# Shaping a minibinder for a basic surface of MutS2

How do you hold on to a surface crowded with lysine and arginine? Their side chains are long, flexible, positively charged and comfortable in water, so a binder has to offer something that repays the cost of pinning them down. That is our problem on endonuclease MutS2 from Eubacteriales, where the site is mostly helical and a few aromatic rings lie among the charges.

Here is the target sequence, which may be one domain of the protein: MTDLERVDALKVVTSVIARCERTQPKFVTGTSQHTLLKNRIQAMKIAQDLLAGHGAGRYPLQDLSAALEPLSSIIRKCEKARSKYEPGSGQYGRFQGIIRAMELSRTMIENELRRRSL

And here is our starting minibinder, 90 residues long: PSFEEDDRNEQRAMKEFVRRVAKEAGGDKELLKKVRKDVIELISDTASDVDLPSKKIEEMAKRIEKEGKTADELRKVAEKVIDEVFKFAK

The predicted pose of the binder on its target:
């Protein structure tokens, strides 16, 4: 993983957080869509800290573990959306960028979990 | 869970939001202006997430502004546009 890949992922994660934070209040607390966005925001904020070079040792193990599935869910949604487009198109590239950022985010969290188990 | 199930849940939640804020606005013209902007923002963000062209998103926003003059009219046009967004997303 290069510094450029980390910086790009951080920009993408930050943008997706902002979108989710703008959207979440429009749904009723306790409903499935509100909870979905809550979990995505929490997961991405952990990843954001780790990508920025912060957050080591900062989060409970249960929060780190719980963050993996929301990120996987974003990846699956983006992979479905990407499948409608040809490789090399701008639309394909946009979803590929989000997928890559979320995959790196998962890697950062998995590395932190592994570090904490030593 | 299936992607189609997630999309149906999101579509339903968006319609529920529209119904609620339209009811809250009622005949209050100032609140209706705010609610219309919030509805357009939600729909535009969702349409952008499924990569609808910017031109089509602008057309959807203009349609909601033109047709959504009363709370009931806003609810009706927004629900139709939401359906169109999720039909494209399939």
């Amino acid at each position: 993983m290069t510094d450029l890949e980390r910086v790009d992922a951080l920009k993408v994660v930050t943008s997706v957080i902002a979108r989710c934070e703008r959207t979440q209040p429009k749904f009723v607390t306790g409903t499935s869509q509100h909870t979905l966005l809550k979990n995505r925001i929490q997961a991405m904020k952990i990843a954001q800290d780790l990508l920025a070079g912060h957050g080591a040792g900062r989060y409970p193990l249960q929060d780190l573990s719980a963050a993996l599935e929301p990120l996987s869910s974003i990846i699956r949604k983006c992979e479905k959306a990407r499948s409608k487009y040809e490789p090399g198109s701008g639309q394909y590239g946009r979803f590929q960028g989000i997928i890559r950022a979320m995959e790196l985010s998962r890697t950062m969290i998995e590395n932190e979990l592994r570090r904490r188990s030593l | 869970p299936s992607f189609e199930e997630d999309d149906r849940n999101e579509q339903r939640a968006m319609k529920e939001f529209v119904r609620r804020v339209a009811k809250e606005a009622g005949g209050d013209k100032e609140l209706l202006k705010k609610v219309r902007k919030d509805v357009i923002e939600l729909i535009s963000d969702t349409a952008s997430d499924v990569d609808l062209p910017s031109k089509k998103i602008e057309e959807m926003a203009k349609r909601i502004e033109k047709e959504g003059k009363t709370a009931d009219e806003l609810r009706k046009v927004a629900e139709k546009v939401i359906d169109e967004v999720f039909k494209f997303a399939k």

Every structure and binding outcome here is computed rather than measured.

Let's get our bearings. Binder helix 1 runs from the target's Arg76 and Lys80, past Gln33, to Phe27 and Lys26. Helix 2 faces the target's Arg19, Arg22 and Lys26, the following loop lies by its Tyr85, Gln91, Arg94 and Phe95, and helix 4 reaches its Lys84. Mutations are always in the binder, and each variant is built from and compared with the best design so far, the incumbent.

## F3D and F17D

We begin by turning two rings on helix 1 into aspartates. Phe3 rests against the target's Arg76 and Lys80, and Phe17 against its Lys26.

The pair is predicted to impair binding severely. No reliable bound arrangement emerges, so we have no new contacts to inspect. Lost packing may contribute, but we cannot blame either mutation alone. We keep the starting design.

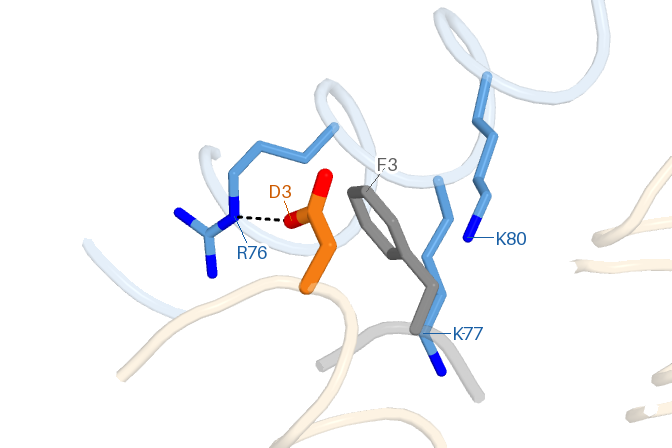
F3D is shown with the old side chain in gray, the new one in orange, and target Arg76, Lys77 and Lys80 in blue. Throughout, dashed lines are the polar contacts of just the one model drawn; a bond that most other predictions lack is treated as absent in the text.

## E10Y

Glu10, in helix 1, lies against the target's Gln33 and forms a salt bridge with its Lys77. What happens with tyrosine?

It is predicted to improve binding greatly, and this variant becomes the incumbent. Tyr10 keeps Gln33 and reaches target Phe27, while binder Asp7 switches its salt bridge from Lys80 to Lys77. In this setting, the ring probably adds useful nonpolar contact while a neighbor covers the charge.

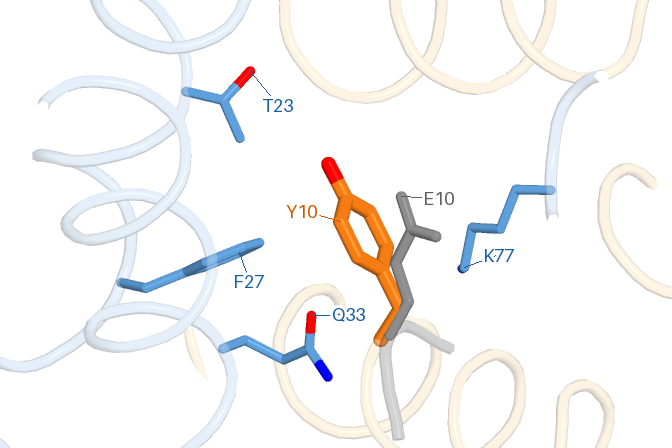
E10Y appears beside target Thr23, Phe27, Gln33 and Lys77.

## E41A

Over on helix 2, Glu41 leans on the target's Arg22 and pairs with its Lys26. This variant trims it to alanine.

The complex is predicted to be strongly destabilized, so the incumbent stays. Ala41 only grazes Lys26. So small a side chain may suit this spot poorly, though that does not establish a need for the charge.

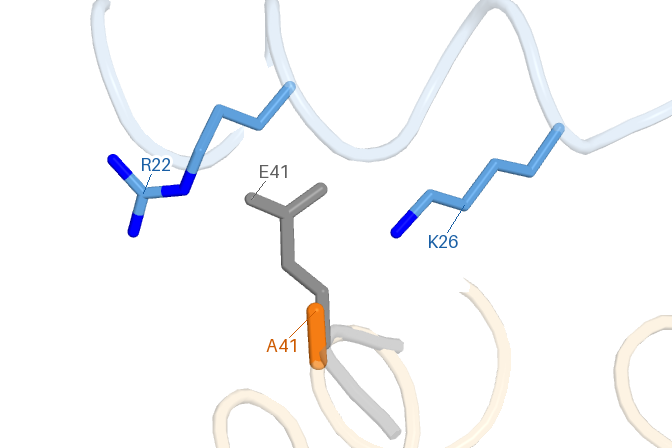
E41A is drawn with target Arg22 and Lys26.

## D45T, D51S and A89R

Now three positions change. Asp45 in helix 2 pairs with target Arg22. Asp51 in the loop pairs with target Arg94, hydrogen-bonds to Tyr85 and touches Gln91. Ala89 in helix 4 makes a backbone hydrogen bond to target Lys84.

Together, the mutations are predicted to impair binding sharply, and we leave them behind. Thr45 touches Arg19 and Ser51 touches Tyr85 and Phe95, but their salt bridges are gone, and Arg89 sits near target Lys77. A more positive binder plausibly suits this basic surface less well.

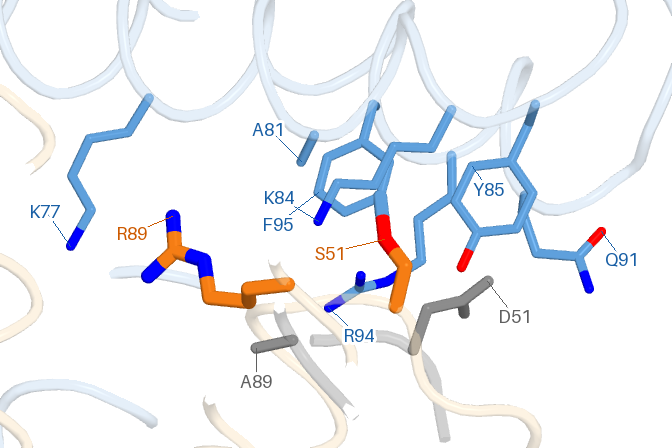
D51S and A89R are shown with target Lys77, Lys84, Tyr85, Arg94 and Phe95.

## F3D

Here aspartate replaces only Phe3, which in the incumbent lies against the target's Lys77 and Lys80.

Predicted binding is essentially unchanged, and the incumbent holds. Asp3 merely brushes target Arg76 and Lys77, so the ring seems dispensable. That points to F17D, or the combination, as the trouble in our first variant, although the background differs.

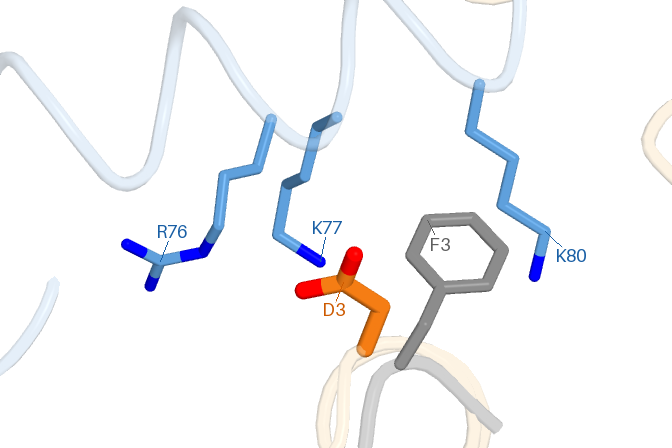
F3D sits beside target Arg76, Lys77 and Lys80.

## D6E and D51I

Asp6, in helix 1, hardly reaches target Gln33, and glutamate lengthens it by one carbon. Asp51, which contacts the target's Tyr85, Gln91 and Arg94, becomes isoleucine.

This variant is predicted to stabilize the complex substantially, and we carry both mutations forward. Glu6 forms salt bridges with target Arg40 and Lys77 and rests on Leu36. Ile51 gives up its salt bridge but nestles against Gln91, Arg94 and Phe95. Longer reach, nonpolar packing or both could explain the gain.

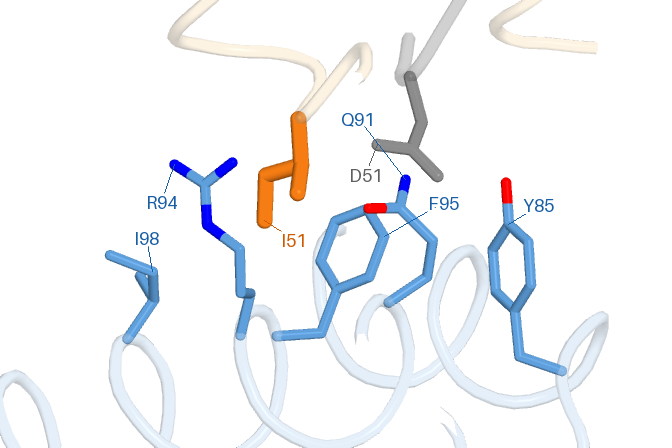
D51I is shown among target Tyr85, Gln91, Arg94, Phe95 and Ile98.

## Y10E

Suppose Tyr10, now lying on the target's Phe27 and Gln33, returns to glutamate.

The reversal is predicted to impair binding heavily, so the incumbent keeps its tyrosine. Glu10 retains Gln33 and pairs with target Lys77, but loses Phe27, and binder Glu6 loses its salt bridges. Perhaps, in this arrangement, the two glutamates compete for one lysine.

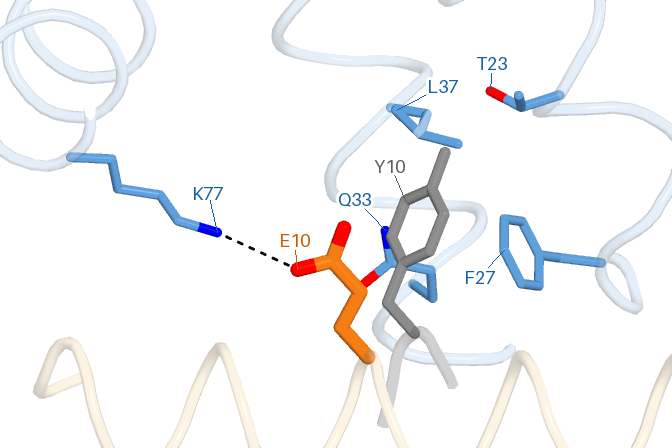
Y10E appears with target Thr23, Phe27, Gln33, Leu37 and Lys77.

## F3I, L42F and L52F

These mutations swap one hydrophobic shape for another. Phe3 touches target Arg76 and Lys77, while Leu42 in helix 2 fits against target Thr23, Lys26 and Phe27. Leu52 in the loop has no persistent partner on the target.

We get a large predicted destabilization, and nothing is kept. Ile3 still touches Arg76, Phe42 keeps the same neighbors, and Phe52 gains a backbone hydrogen bond to target Gln91. Some packing is lost elsewhere, possibly because the rings crowd the fit, but the contacts offer no clear explanation.

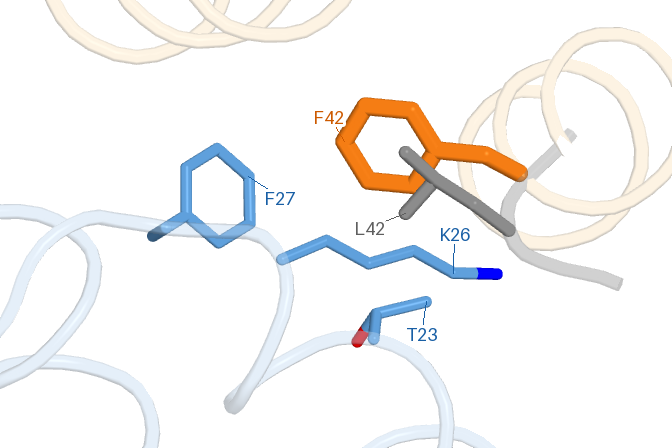
L42F faces target Thr23, Lys26 and Phe27.

## N9S, F17H and I51V

On helix 1, Asn9 touches target Gln33 and Phe17 touches target Lys26. In the loop, Ile51 covers the target's Gln91, Arg94 and Phe95. All three get smaller.

The complex is predicted to be about as stable as before, so the incumbent remains. Ser9 keeps Gln33, Val51 keeps most of the loop's packing, and His17 stays on Lys26 while hydrogen-bonding to its backbone. The replacements seem to do much the same jobs.

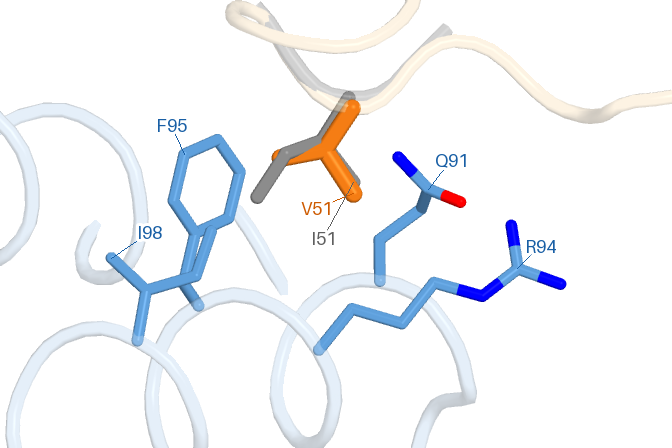
I51V is drawn with target Gln91, Arg94, Phe95 and Ile98.

## D38E and I51G

Asp38 in helix 2, which just skims target Lys26, grows to glutamate. Ile51 loses the whole side chain that lies on the target's Gln91, Arg94 and Phe95.

Predicted binding hardly moves, and this variant is not adopted. Glu38 remains peripheral. Gly51 makes a backbone hydrogen bond to target Tyr85, while binder Ser48 and Leu52 gain others to Arg94 and Gln91. These bonds may compensate for the missing packing.

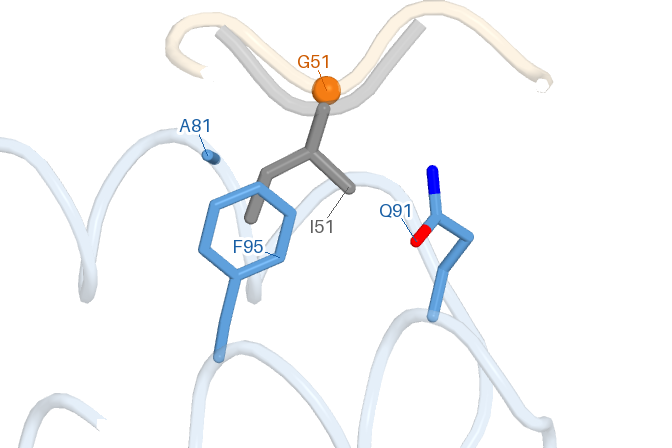
I51G is shown near target Ala81, Gln91 and Phe95, with the old binder laid onto the new pose.

## L42P and L52R

Proline now replaces Leu42, the neighbor of target Thr23, Lys26 and Phe27. Arginine replaces Leu52, which makes no lasting target contact.

This combination is predicted to destabilize the complex severely, and we set it aside. The binder cannot be placed with confidence, so we have only chemistry to go on. Proline may disrupt helix 2, and arginine may be repelled by the basic surface.

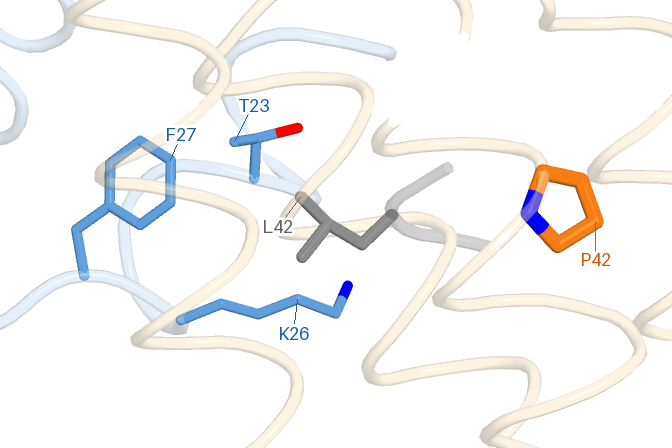
L42P is shown near target Thr23, Lys26 and Phe27, with the variant laid onto the earlier design's pose.

## F3D, Y10E and I51G

You have met each of these mutations already. In the incumbent, Phe3 touches target Arg76 and Lys77, Tyr10 touches target Phe27 and Gln33, and Ile51 touches target Gln91, Arg94 and Phe95. What do you expect when all three change?

Together they are predicted to improve binding, giving us a new incumbent. Asp3 forms a salt bridge with Arg76, Glu10 rests on Gln33, and Gly51 makes a backbone hydrogen bond to target Tyr85. Binder Glu41 also gains a salt bridge to target Arg22.

Remember that Y10E alone carries a large predicted penalty. This time binder Glu6 keeps Lys77, though it loses Arg40. The binder may settle differently with all three changes, and we cannot credit any one of them.

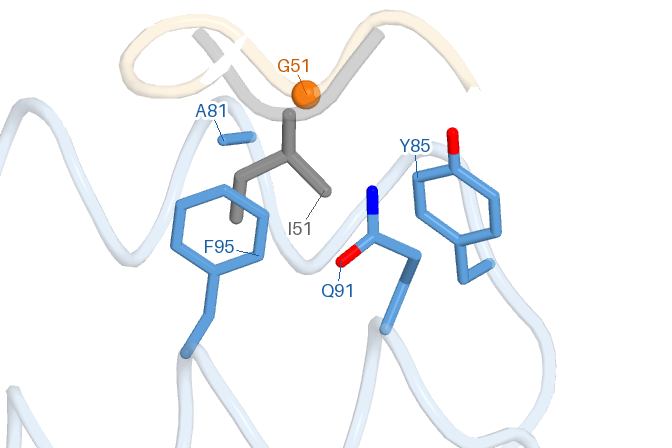
I51G appears with target Ala81, Tyr85, Gln91 and Phe95, with the old binder laid onto the new pose.

## F88Y

Phe88, in helix 4, lies against target Lys84 and makes a backbone hydrogen bond to it. Tyrosine adds a hydroxyl.

No appreciable change in binding is predicted, and phenylalanine stays. Tyr88 makes the same contacts, which suggests the hydroxyl has little to do.

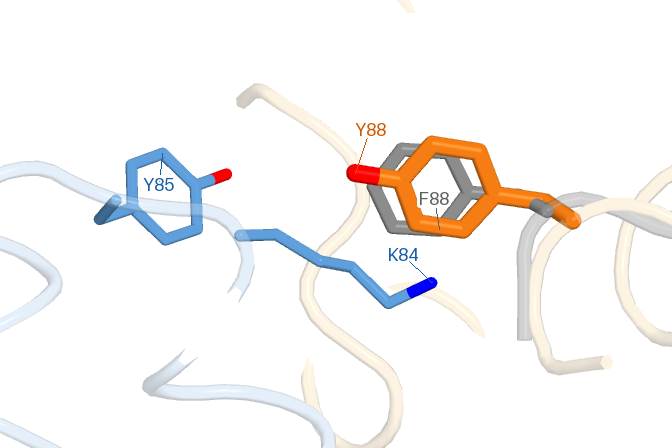
F88Y sits beside target Lys84 and Tyr85.

## D45N and V50K

Back on helix 2, Asp45 pairs with target Arg22 and contacts Arg19, while Val50 only skirts the target's Ala81, Lys84 and Phe95. One loses a negative charge and the other gains a positive one.

The variant is predicted to bind about as well as the incumbent, which we retain. Asn45 still touches Arg19, and Lys50 stays at the margin. Both position 45 and binder Glu41 lose their salt bridges to Arg22, so the contacts don't readily explain this tolerance.

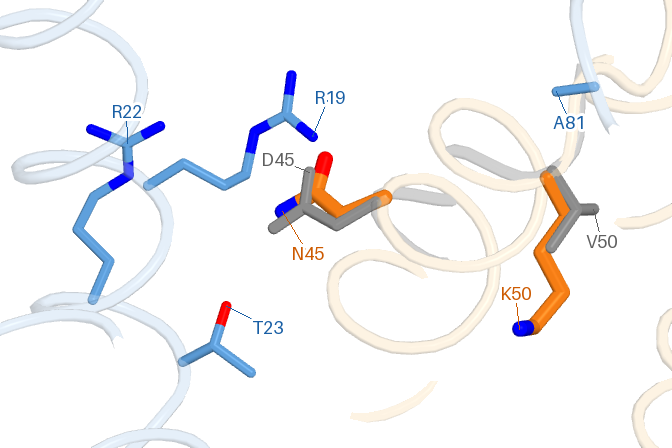
D45N and V50K are drawn with target Arg19, Arg22, Thr23 and Ala81.

## F17W, D49I and F88S

These mutations span three helices. Phe17 rests on target Lys26, Asp49 in helix 2 pairs with target Arg19, and Phe88 lies on target Lys84.

The set is predicted to impair binding and is dropped. Trp17 keeps Lys26, Ile49 touches Arg19 without balancing its charge, and Ser88 retains only the backbone bond. Binder Glu41 also loses its bridge to Lys26, and Leu42 its contact with target Phe27. Several modest losses may be adding up.

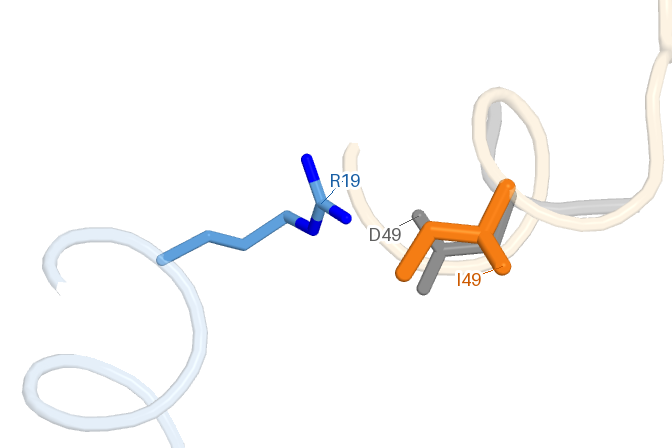
D49I is shown next to target Arg19.

## E41Y

Glu41 now forms salt bridges with the target's Arg22 and Lys26. Here it becomes tyrosine, large and uncharged.

The predicted stability of the complex stays about level, and the incumbent stands. Tyr41 finds no consistent target partner, so those salt bridges appear dispensable here. The contrast with alanine could reflect side-chain size or the changed background, but the contacts don't settle it.

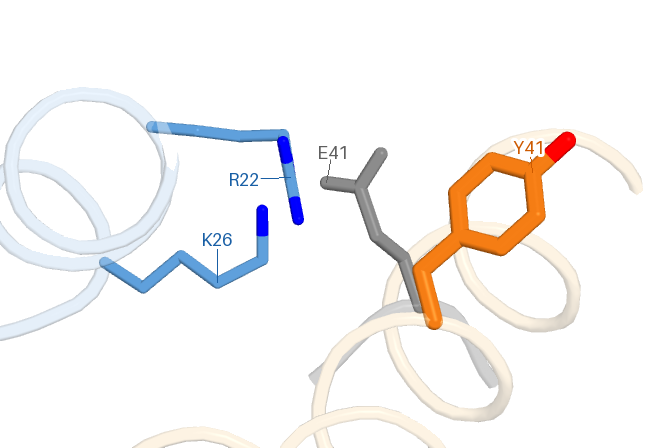
E41Y appears with target Arg22 and Lys26.

## What this target wants from a binder

Our best design is the variant made by F3D, Y10E and I51G. Its net changes from the start are F3D, D6E and D51G, which together are predicted to improve binding greatly.

Here is its sequence: PSDEEEDRNEQRAMKEFVRRVAKEAGGDKELLKKVRKDVIELISDTASDVGLPSKKIEEMAKRIEKEGKTADELRKVAEKVIDEVFKFAK

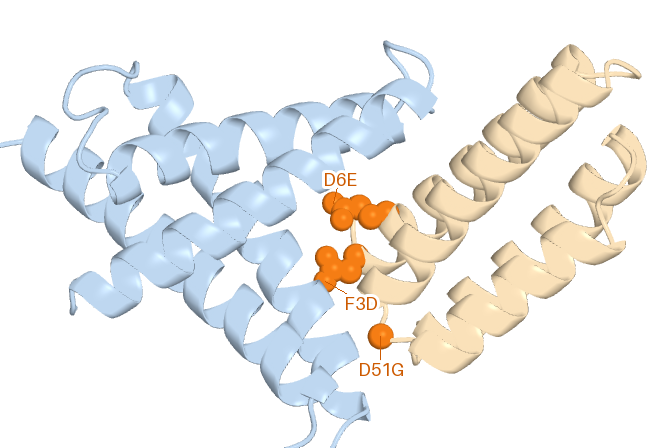
The whole final complex is shown with the target in pale blue, the binder in pale orange, and side chains that differ from the start as orange spheres.

The predictions favor acids that reach their partners. On helix 1, Asp3 meets target Arg76, and Glu6 and Asp7 meet target Lys77. On helix 2, Glu41, Asp45 and Asp49 face the target's Lys26, Arg22 and Arg19, although tyrosine at 41 or asparagine at 45 is tolerated.

They also favor keeping the nonpolar patch of binder Ala13, Met14, Phe17 and Leu42 around target Lys26 and Phe27, with histidine an acceptable ring at 17. Backbone hydrogen bonds hold the other side, from binder Ser48 and Gly51 to target Arg94 and Tyr85, and from the binder's tail to target Lys80 and Lys84. Either phenylalanine or tyrosine serves at binder position 88.

Context matters at binder positions 10 and 51. Tyrosine is favored at 10 while Phe3 and Ile51 are present, yet glutamate works there alongside Asp3 and Gly51.

The predictions argue against alanine at 41. With less certainty, because these mutations come in groups, they also disfavor aspartate at 17, proline or phenylalanine at 42, isoleucine at 49, serine at 88, and arginine at 52 or 89. On this surface, judge each side chain together with the rest of the interface.